Target sequence, a putative bacterial pterin-4-alpha-carbinolamine dehydratase: MNPLSRSSCEACSAGSKALSAEQCTALLQQLPGWQLSSTDGMAQLSKTYLFSNFSQALAFSNQVGSISEAQNHHPQLVTEWGKVTVRWWTHALAGLHRNDFIMAARTDDLAQHAEGLKSS

Starting nanobody sequence: QVKLQQSGGGLVQPGGSLRLSCAASESISHIVMLGWYRQAPGNQRELVATIFSDDITMYADSVKGRFTISRDNAKNTVYLQMNNLEPGDTAVYYCNLLVQISGFSRKNYWGQGTQVTVSS

The predicted pose of the binder on its target:
């Protein structure tokens, strides 16, 4: 289990400071399979999970939705047949906060117990 | 195994410029990030600049506006353009490549190091 997933999320506002390059680099090294991607000029954490069918992909998406509601921090979820893409970022920063890396690690923890998960 | 061969560097006066190169021995189709680190005598190695898989770049505060990281995918080479050099930039510079080996494994590769000396 990734120790990052056990960290507490912080409240975040537009006044919160963006992570340094060193912080982002170090945190990303703890998240196998996650990459930075850019959407509309915003840096996002992105990972794609593969599943045996649509029903299992949708079930996983719902589990991610549940932890998102619990933390009041929400990702983009793209659910397709046999595939879920999860993207985390912080709208208030138009970029990345430590919470995004924490939620990415928690998404991986959910995936480890998800029915039908395939190796990517 | 990826091997990283660095070139460039040397002695330069304050205000001068240098360009560092780091050539990979193989295609780097699974990169997570490419970066430059530096280490001055008696100091810890510090991150200077990073470029991620989607060409998002990040810089240490000390070099922002003076240094530019870039890459040429056709040549499997990453560059660090260093402008307006200061004595505090004197260090051994190392290129670093983080690749995804599998869904749960990543590997760092390091170049041999290149001395940059800024003195009047």
């Amino acid at each position: 289990m990734n120790p990052l997933s056990r960290s507490s999320c912080e409240a975040c506002s537009a006044g919160s400071k963006a992570l340094s390059a060193e912080q982002c680099t170090a945190l990303l090294q703890q998240l196998p399979g996650w990459q930075l991607s850019s959407t509309d000029g915003m840096a996002q954490l992105s990972k794609t999970y593969l599943f045996s069918n649509f029903s299992q992909a949708l079930a996983f998406s719902n589990q991610v939705g549940s932890i998102s509601e619990a933390q009041n921090h929400h990702p983009q979820l793209v659910t397709e047949w046999g595939k879920v893409t999860v993207r985390w970022w912080t709208h208030a920063l138009a970029g990345l906060h430590r919470n995004d890396f924490i939620m990415a690690a928690r998404t991986d923890d959910l995936a480890q117990h998800a029915e039908g998960l395939k190796s990517s | 195994q990826v091997k990283l061969q660095q070139s460039g560097g040397g002695l330069v006066q304050p205000g001068g410029s240098l360009r560092l190169s780091c050539a990979a021995s193989e295609s780097i189709s699974h990169i997570v990030m490419l970066g430059w680190y530096r280490q001055a005598p008696g100091n810890q190695r510090e991150l200077v600049a990073t470029i991620f898989s989607d060409d998002i770049t990040m810089y240490a505060d000390s070099v922002k506006g003076r240094f530019t990281i870039s890459r040429d995918n056709a040549k499997n080479t990453v560059y660090l353009q260093m402008n307006n050099l200061e004595p505090g930039d004197t260090a051994v510079y190392y290129c670093n490549l983080l690749v995804q080996i599998s869904g749960f494994s990543r590997k760092n590769y390091w170049g041999q190091g290149t001395q940059v000396t800024v003195s009047s």

The starting nanobody covered a target helix running from Ala21 past Gln29, the loop from Leu31 to Trp34, and the strand from Gln35 to Ser38. Binder Val32, Met33, Leu47, Met58 and Leu98 lay against the helix, Phe52 bridged helix and strand, and Ser53, Asp54 and Ile56 of CDR2 followed the strand. In CDR3, Gln100 and Arg106 hydrogen-bonded to the backbone of the target loop. All structures and outcomes here were computed, and none was tested experimentally.

The first candidate, R106H, had much lower predicted affinity than the starting design. Binder Arg106 had rested on target Pro32 and hydrogen-bonded to the backbone of Leu28, Leu31 and Trp34. The variant could not be placed reliably on the target, perhaps because a short, rigid histidine cannot reach those backbone groups.

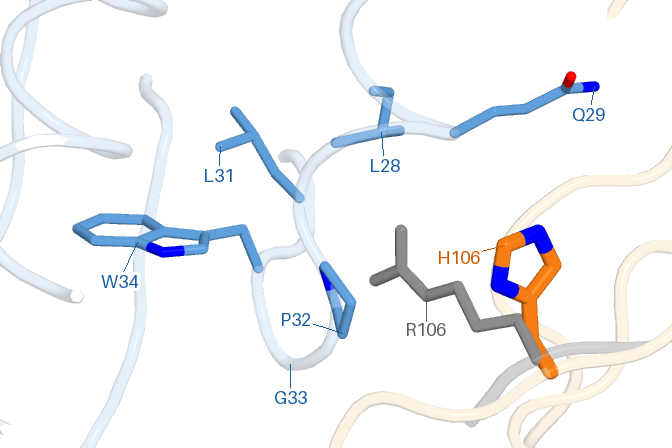
R106H overlaid on the earlier pose, with the old side chain in gray, the new one in orange and target residues including Leu28, Leu31, Pro32 and Trp34 in blue. Each close-up shows one of several predicted models, with close polar atoms joined by dashes; some don't hold up in repeat predictions, and the text doesn't count them.

Q100N raised predicted affinity greatly and became the best design so far. The shorter CDR3 amide kept the hydrogen bond to the backbone of target Gly33 and now also packed against that residue. Binder Thr50 gained a hydrogen bond to target Thr25, and the backbone of binder Gly103 bonded to target Lys47 and Ser120, although binder Ser53 lost its bond to target Gln35. Removing a methylene may have let CDR3 settle closer.

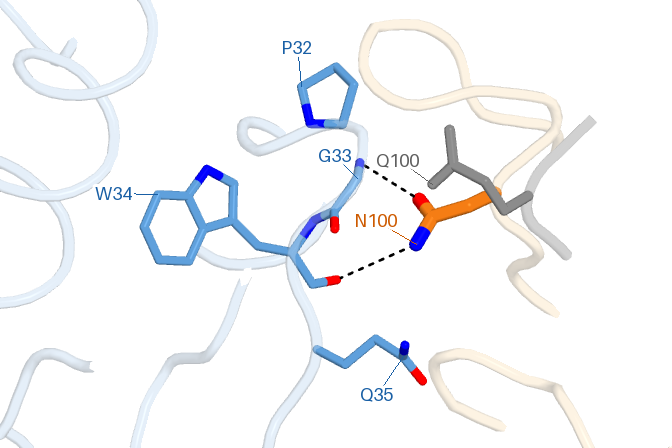
Q100N beside target Pro32, Gly33, Trp34 and Gln35.

Adding N108H to that design made predicted affinity much lower. Binder Asn108 had hydrogen-bonded to Gln29 on the target helix, whereas histidine only leaned against it, and the bond from binder Thr50 to target Thr25 also disappeared. The small amide seemed a better partner for the glutamine than the ring.

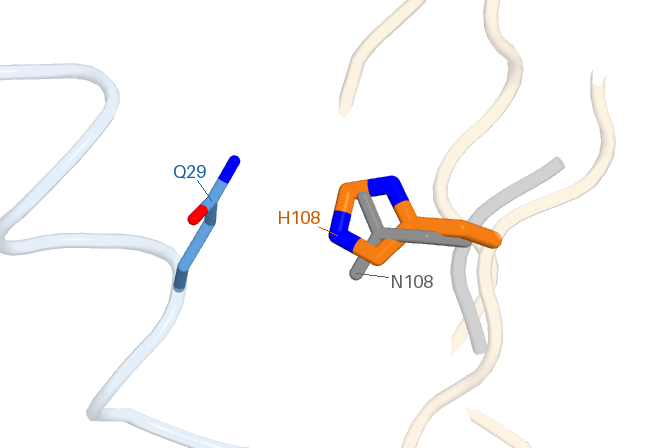
N108H next to target Gln29.

With I31Y+M33T+N96K, predicted affinity fell far below that of the best design so far. Binder Met33 had covered target Thr25, Leu28 and Gln29, but threonine only grazed Leu28. Binder Lys96 gained a hydrogen bond to target Gln29, while binder position 31 stayed peripheral. Binder Thr50 and Ile56 lost their respective interactions with target Thr25 and Ala43. Poorer coverage of the helix was a plausible cause, though no mutation was tested alone.

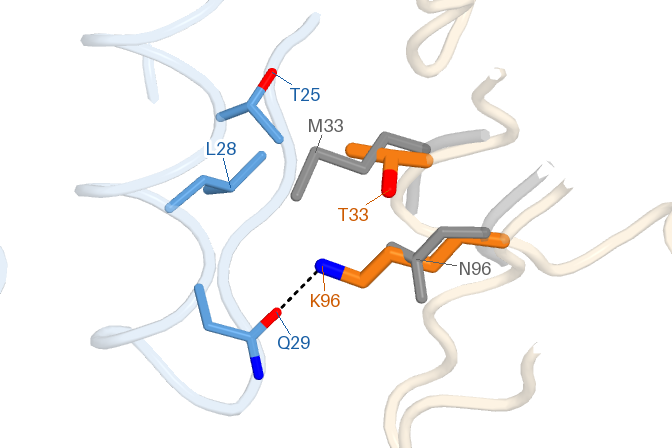
M33T and N96K with target Thr25, Leu28 and Gln29.

N100Q+F104Y lowered predicted affinity sharply. Binder Phe104 had packed against target Asp108, Gln112 and Leu117, whereas tyrosine merely brushed Pro32 and Leu117. Binder Gln100 still bonded to the backbone of target Gly33, but binder Gly103 lost its bond to target Lys47. Because this candidate undid the favorable Q100N, the cost of the added hydroxyl was unclear.

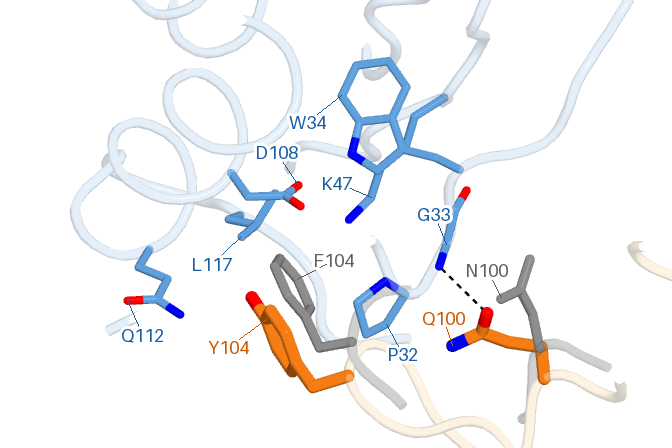
N100Q and F104Y with target Pro32, Gly33, Asp108, Gln112 and Leu117.

For D54S+I56L+S102A, predicted affinity was much lower. At binder position 54, the hydrogen bond moved from the backbone of target Ser38 to that of Leu36. Binder Leu56 did not reach target Ser38, and binder Ala102 made no lasting contact. Binder Ser53 switched its bond from target Leu36 to Gln35, while binder Thr50 and Asn100 lost theirs to target Thr25 and Gly33. Together the mutations may have shifted the binder along the strand.

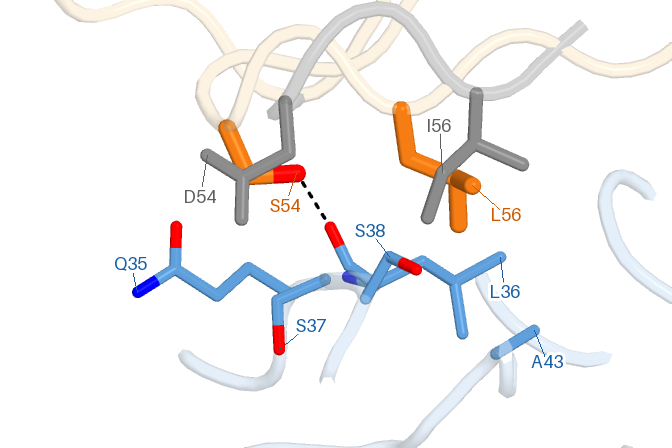
D54S and I56L with target Leu36, Ser37, Ser38 and Ala43.

M33N+S105F gave far lower predicted affinity and no dependable binding geometry. A short polar group replaced binder Met33, which had sat on target Thr25, Leu28 and Gln29, and a bulky ring replaced binder Ser105 near target Pro32. Either could have been responsible.

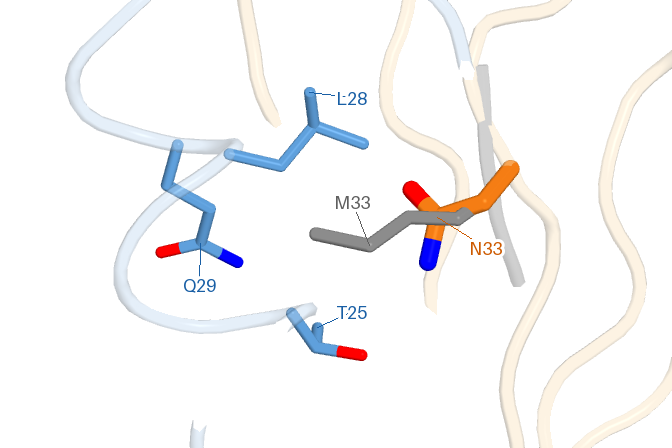
M33N with target Thr25, Leu28 and Gln29.

Predicted affinity dropped steeply with I56D+F104V+R106W, and the binder's placement became uncertain. Binder Ile56 had packed along the target strand, binder Phe104 against target Asp108, Gln112 and Leu117, and binder Arg106 against target Gln29 and Pro32, with a bond to the Gln29 backbone. The new charge, the lost phenyl ring and the bulky indole could each have disturbed these contacts.

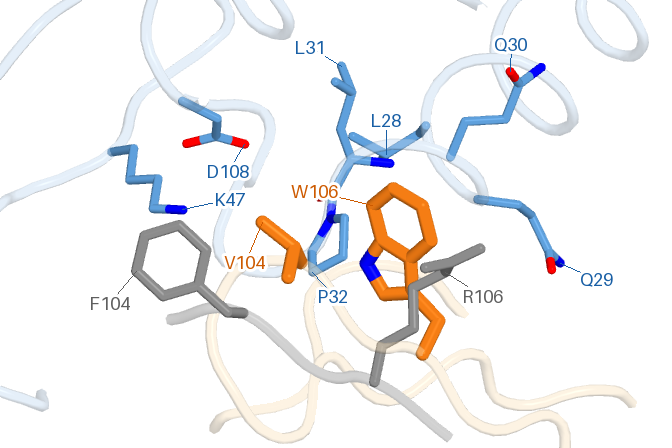
F104V and R106W overlaid on the earlier pose, with target Gln29, Pro32, Lys47 and Asp108.

G103L+R106Q had higher predicted affinity, and both mutations joined Q100N in the best design so far. Binder Leu103 kept the backbone hydrogen bond to target Lys47, lost the one to Ser120, and added packing against Lys47, Tyr49 and Leu117. Binder Gln106 stayed on target Gln29 and Pro32, bonding to the backbone of Leu28 instead of Gln29. The added nonpolar contact was a likely benefit, but the two mutations were not separated.

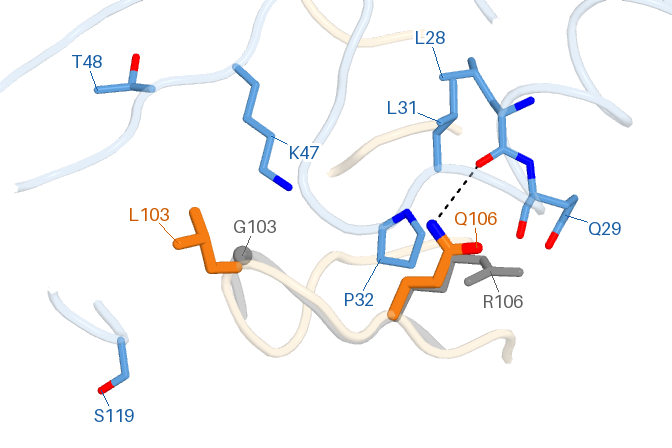
G103L and R106Q with target Leu28, Gln29, Pro32 and Lys47.

Against this new design, N100S+L103V+F104G showed much lower predicted affinity, and no trustworthy complex emerged. The mutations shortened or removed the binder side chains that had engaged target Gly33 and Trp34 and the surface around Lys47, Gln112 and Leu117. CDR3 was probably left with too little to hold it in place.

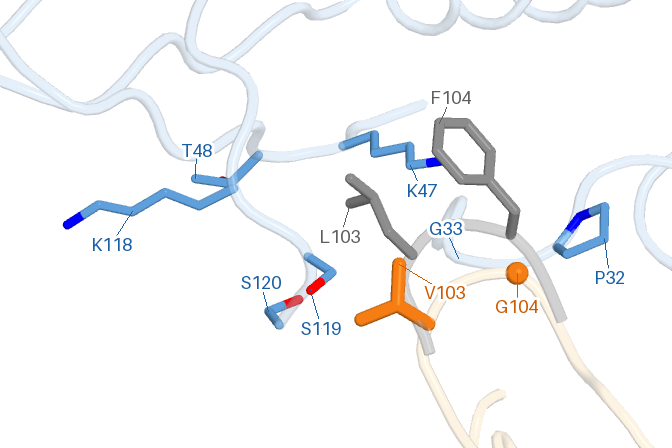
L103V and F104G with target Pro32, Gly33, Lys47 and Thr48.

M33L+S53T+T57R left predicted affinity about the same and was not carried forward. Binder Leu33 kept contact with target Thr25 and Leu28 but not Gln29. Binder Thr53 lay against target Gln35 without serine's bond to the Leu36 backbone, and binder position 57 made no steady contact before or after. The effects were either small or offsetting.

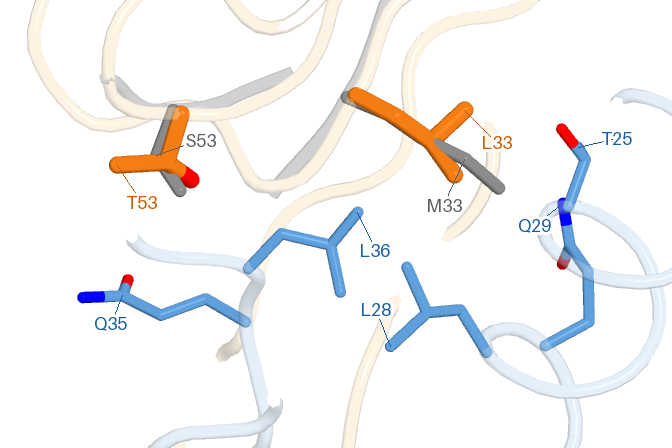
M33L and S53T with target Thr25, Leu28, Gln29, Gln35 and Leu36.

F104V alone made predicted affinity much lower. Valine lost the ring's contacts with target Asp108, Gln112 and Leu117 and only skimmed Pro32, and binder Leu103 also came away from target Leu117. A new bond from binder Gln106 to the backbone of target Leu31 did not compensate. The phenyl ring appeared both to cover this patch and to help position its neighbor.

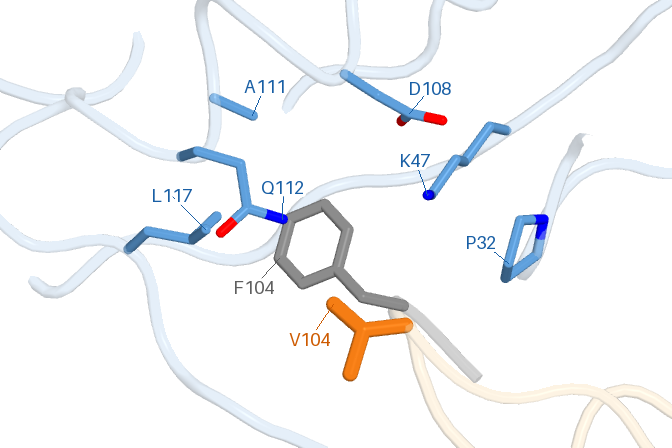
F104V with target Pro32, Asp108, Ala111, Gln112 and Leu117.

A large fall in predicted affinity followed L103Y. Binder Leu103 had fitted among target Lys47, Tyr49 and Leu117, and tyrosine may have been too large or rigid for that space. The variant's position was too uncertain to confirm this.

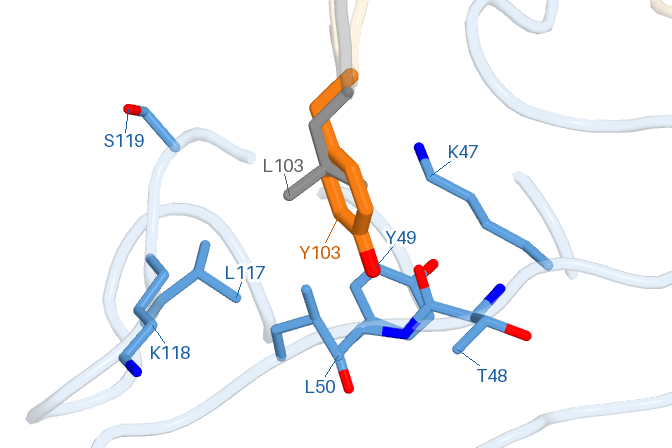
L103Y overlaid on the earlier pose, with target Lys47, Tyr49 and Leu117.

Candidate F104E had far lower predicted affinity and could not be positioned with confidence. It replaced the binder's ring on target Asp108, Gln112 and Leu117 with a carboxylate, which would be expected to sacrifice nonpolar packing and might repel Asp108.

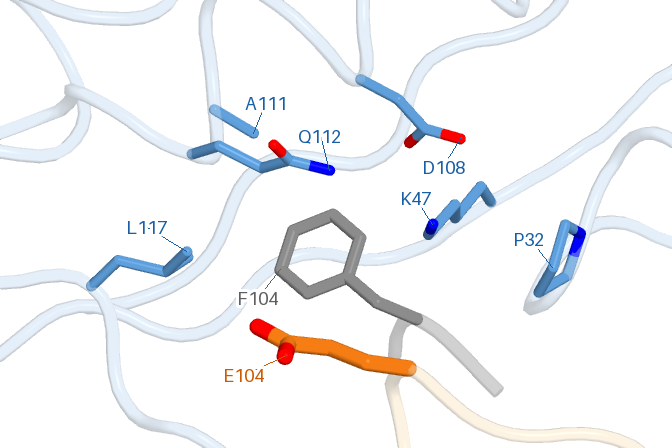
F104E overlaid on the earlier pose, with target Asp108, Ala111, Gln112 and Leu117.

With V32R+S102L, predicted affinity was lower. Binder Val32 had only grazed target Trp34, whereas arginine packed against Pro32 and hydrogen-bonded to the backbone of Leu28, Leu31 and Trp34. Binder position 102 remained marginal, binder Ser53 gained a bond to target Gln35, and binder Gln106 lost its packing against target Gln29. These changes, mostly gains, did not explain the decline.

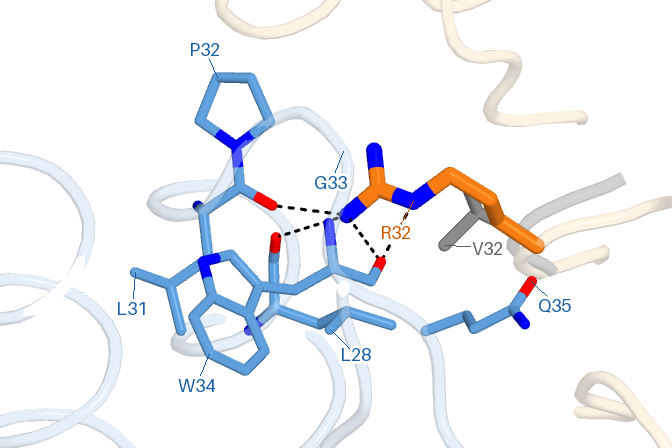
V32R with target Leu28, Leu31, Pro32 and Trp34.

L103M+N108H reduced predicted affinity greatly and left the binding mode unresolved. It altered both the binder leucine on target Lys47, Tyr49 and Leu117 and the asparagine bonded to target Gln29. Since N108H had been very costly alone, the result said little about methionine.

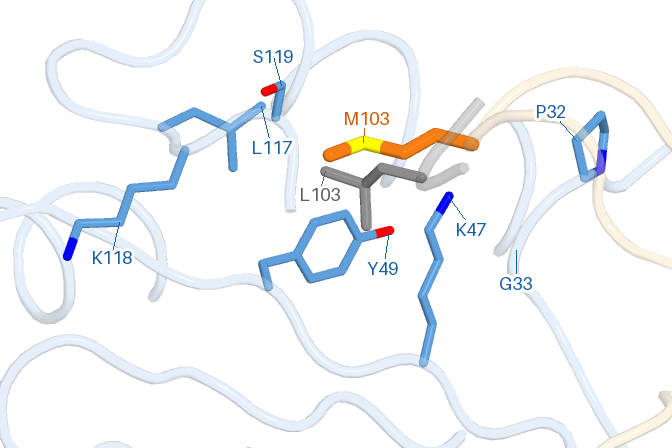
L103M overlaid on the earlier pose, with target Lys47, Tyr49 and Leu117.

V32Y+F52R yielded much lower predicted affinity, without a credible pose. Binder Phe52 had spanned target Thr25, Leu28 and Leu36, a largely nonpolar surface that probably suited a charged arginine poorly. Extra bulk at binder position 32, previously in faint contact with target Trp34, may also have contributed.

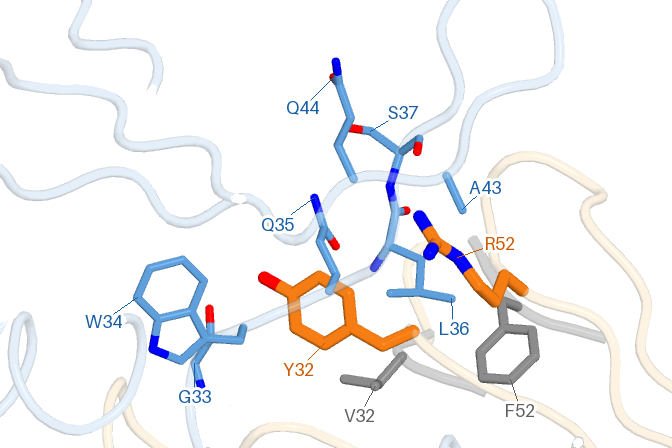
V32Y and F52R overlaid on the earlier pose, with target Trp34, Gln35, Leu36 and Ala43.

For L98N+F104P+S105V, predicted affinity was far lower, and the complex was poorly defined. Binder Leu98 had rested on target Gln29, and binder Ser105 had lain at the edge of target Pro32. Losing the binder's Phe104 ring could have sufficed, given the single mutations there, and proline may also have distorted CDR3.

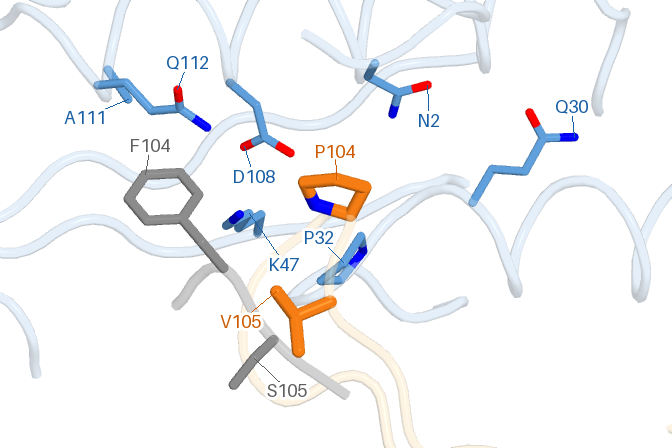
F104P and S105V overlaid on the earlier pose, with target Pro32, Asp108, Ala111 and Gln112.

M33L+D54A+S105G gave higher predicted affinity than the best design so far and was kept. Binder Leu33 held target Thr25 and Leu28 but released Gln29, which gained a hydrogen bond from binder Asn96. Binder Ala54 stayed on target Ser37 without aspartate's bond to the Ser38 backbone, and binder Gly105 lightly touched target Pro32 and Gly33. Binder Phe52 gained contact with target Cys24, while binder Ile56 left target Ser37. A better seat on the helix may have outweighed the losses on the strand, but no single mutation could be credited.

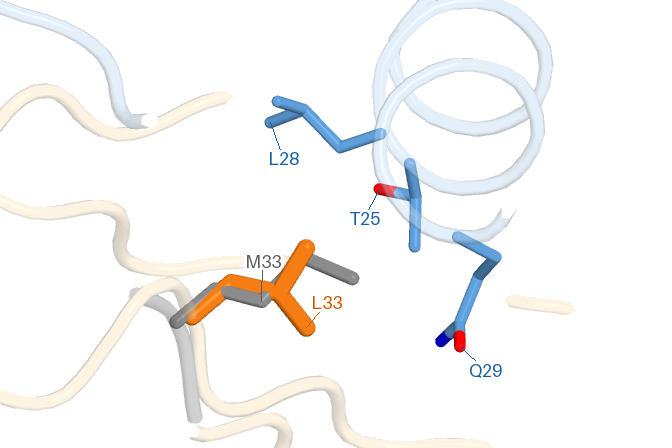
M33L with target Thr25, Leu28 and Gln29.

The best design overall carried M33L+D54A+Q100N+G103L+S105G+R106Q. It had a confidently modelled interface and much higher predicted affinity than the starting nanobody.

Final sequence: QVKLQQSGGGLVQPGGSLRLSCAASESISHIVLLGWYRQAPGNQRELVATIFSADITMYADSVKGRFTISRDNAKNTVYLQMNNLEPGDTAVYYCNLLVNISLFGQKNYWGQGTQVTVSS

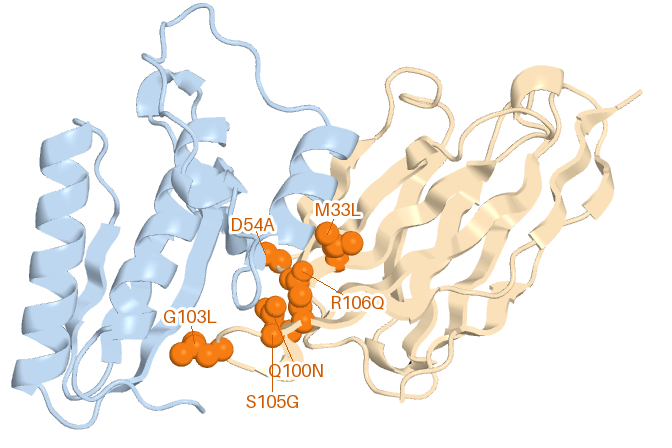
The final complex, with the target in pale blue, the binder in pale orange and the side chains that differ from the start as orange spheres.

The predictions favored a binder that combined nonpolar packing with well-placed amides. In CDR3, they favored phenylalanine at 104 against target Asp108, Ala111, Gln112 and Leu117, and leucine at 103 against target Lys47, Tyr49 and Leu117. Binder Asn100 suited the backbone of target Gly33 and Trp34, and binder Asn108 suited target Gln29. Binder position 106 accepted a flexible hydrogen-bond donor, glutamine or arginine. Over the target helix and strand, the better designs kept hydrophobic binder residues: leucine or methionine at 33, Phe52 and Ile56.

The predictions disfavored histidine at binder positions 106 and 108, the longer glutamine at 100, tyrosine at 103, and valine or glutamate at 104. Small polar residues at 33 and charges at 52 or 56 also appeared unfavorable, although they were tried only alongside other mutations. Extra hydrogen bonds did not by themselves ensure higher predicted affinity.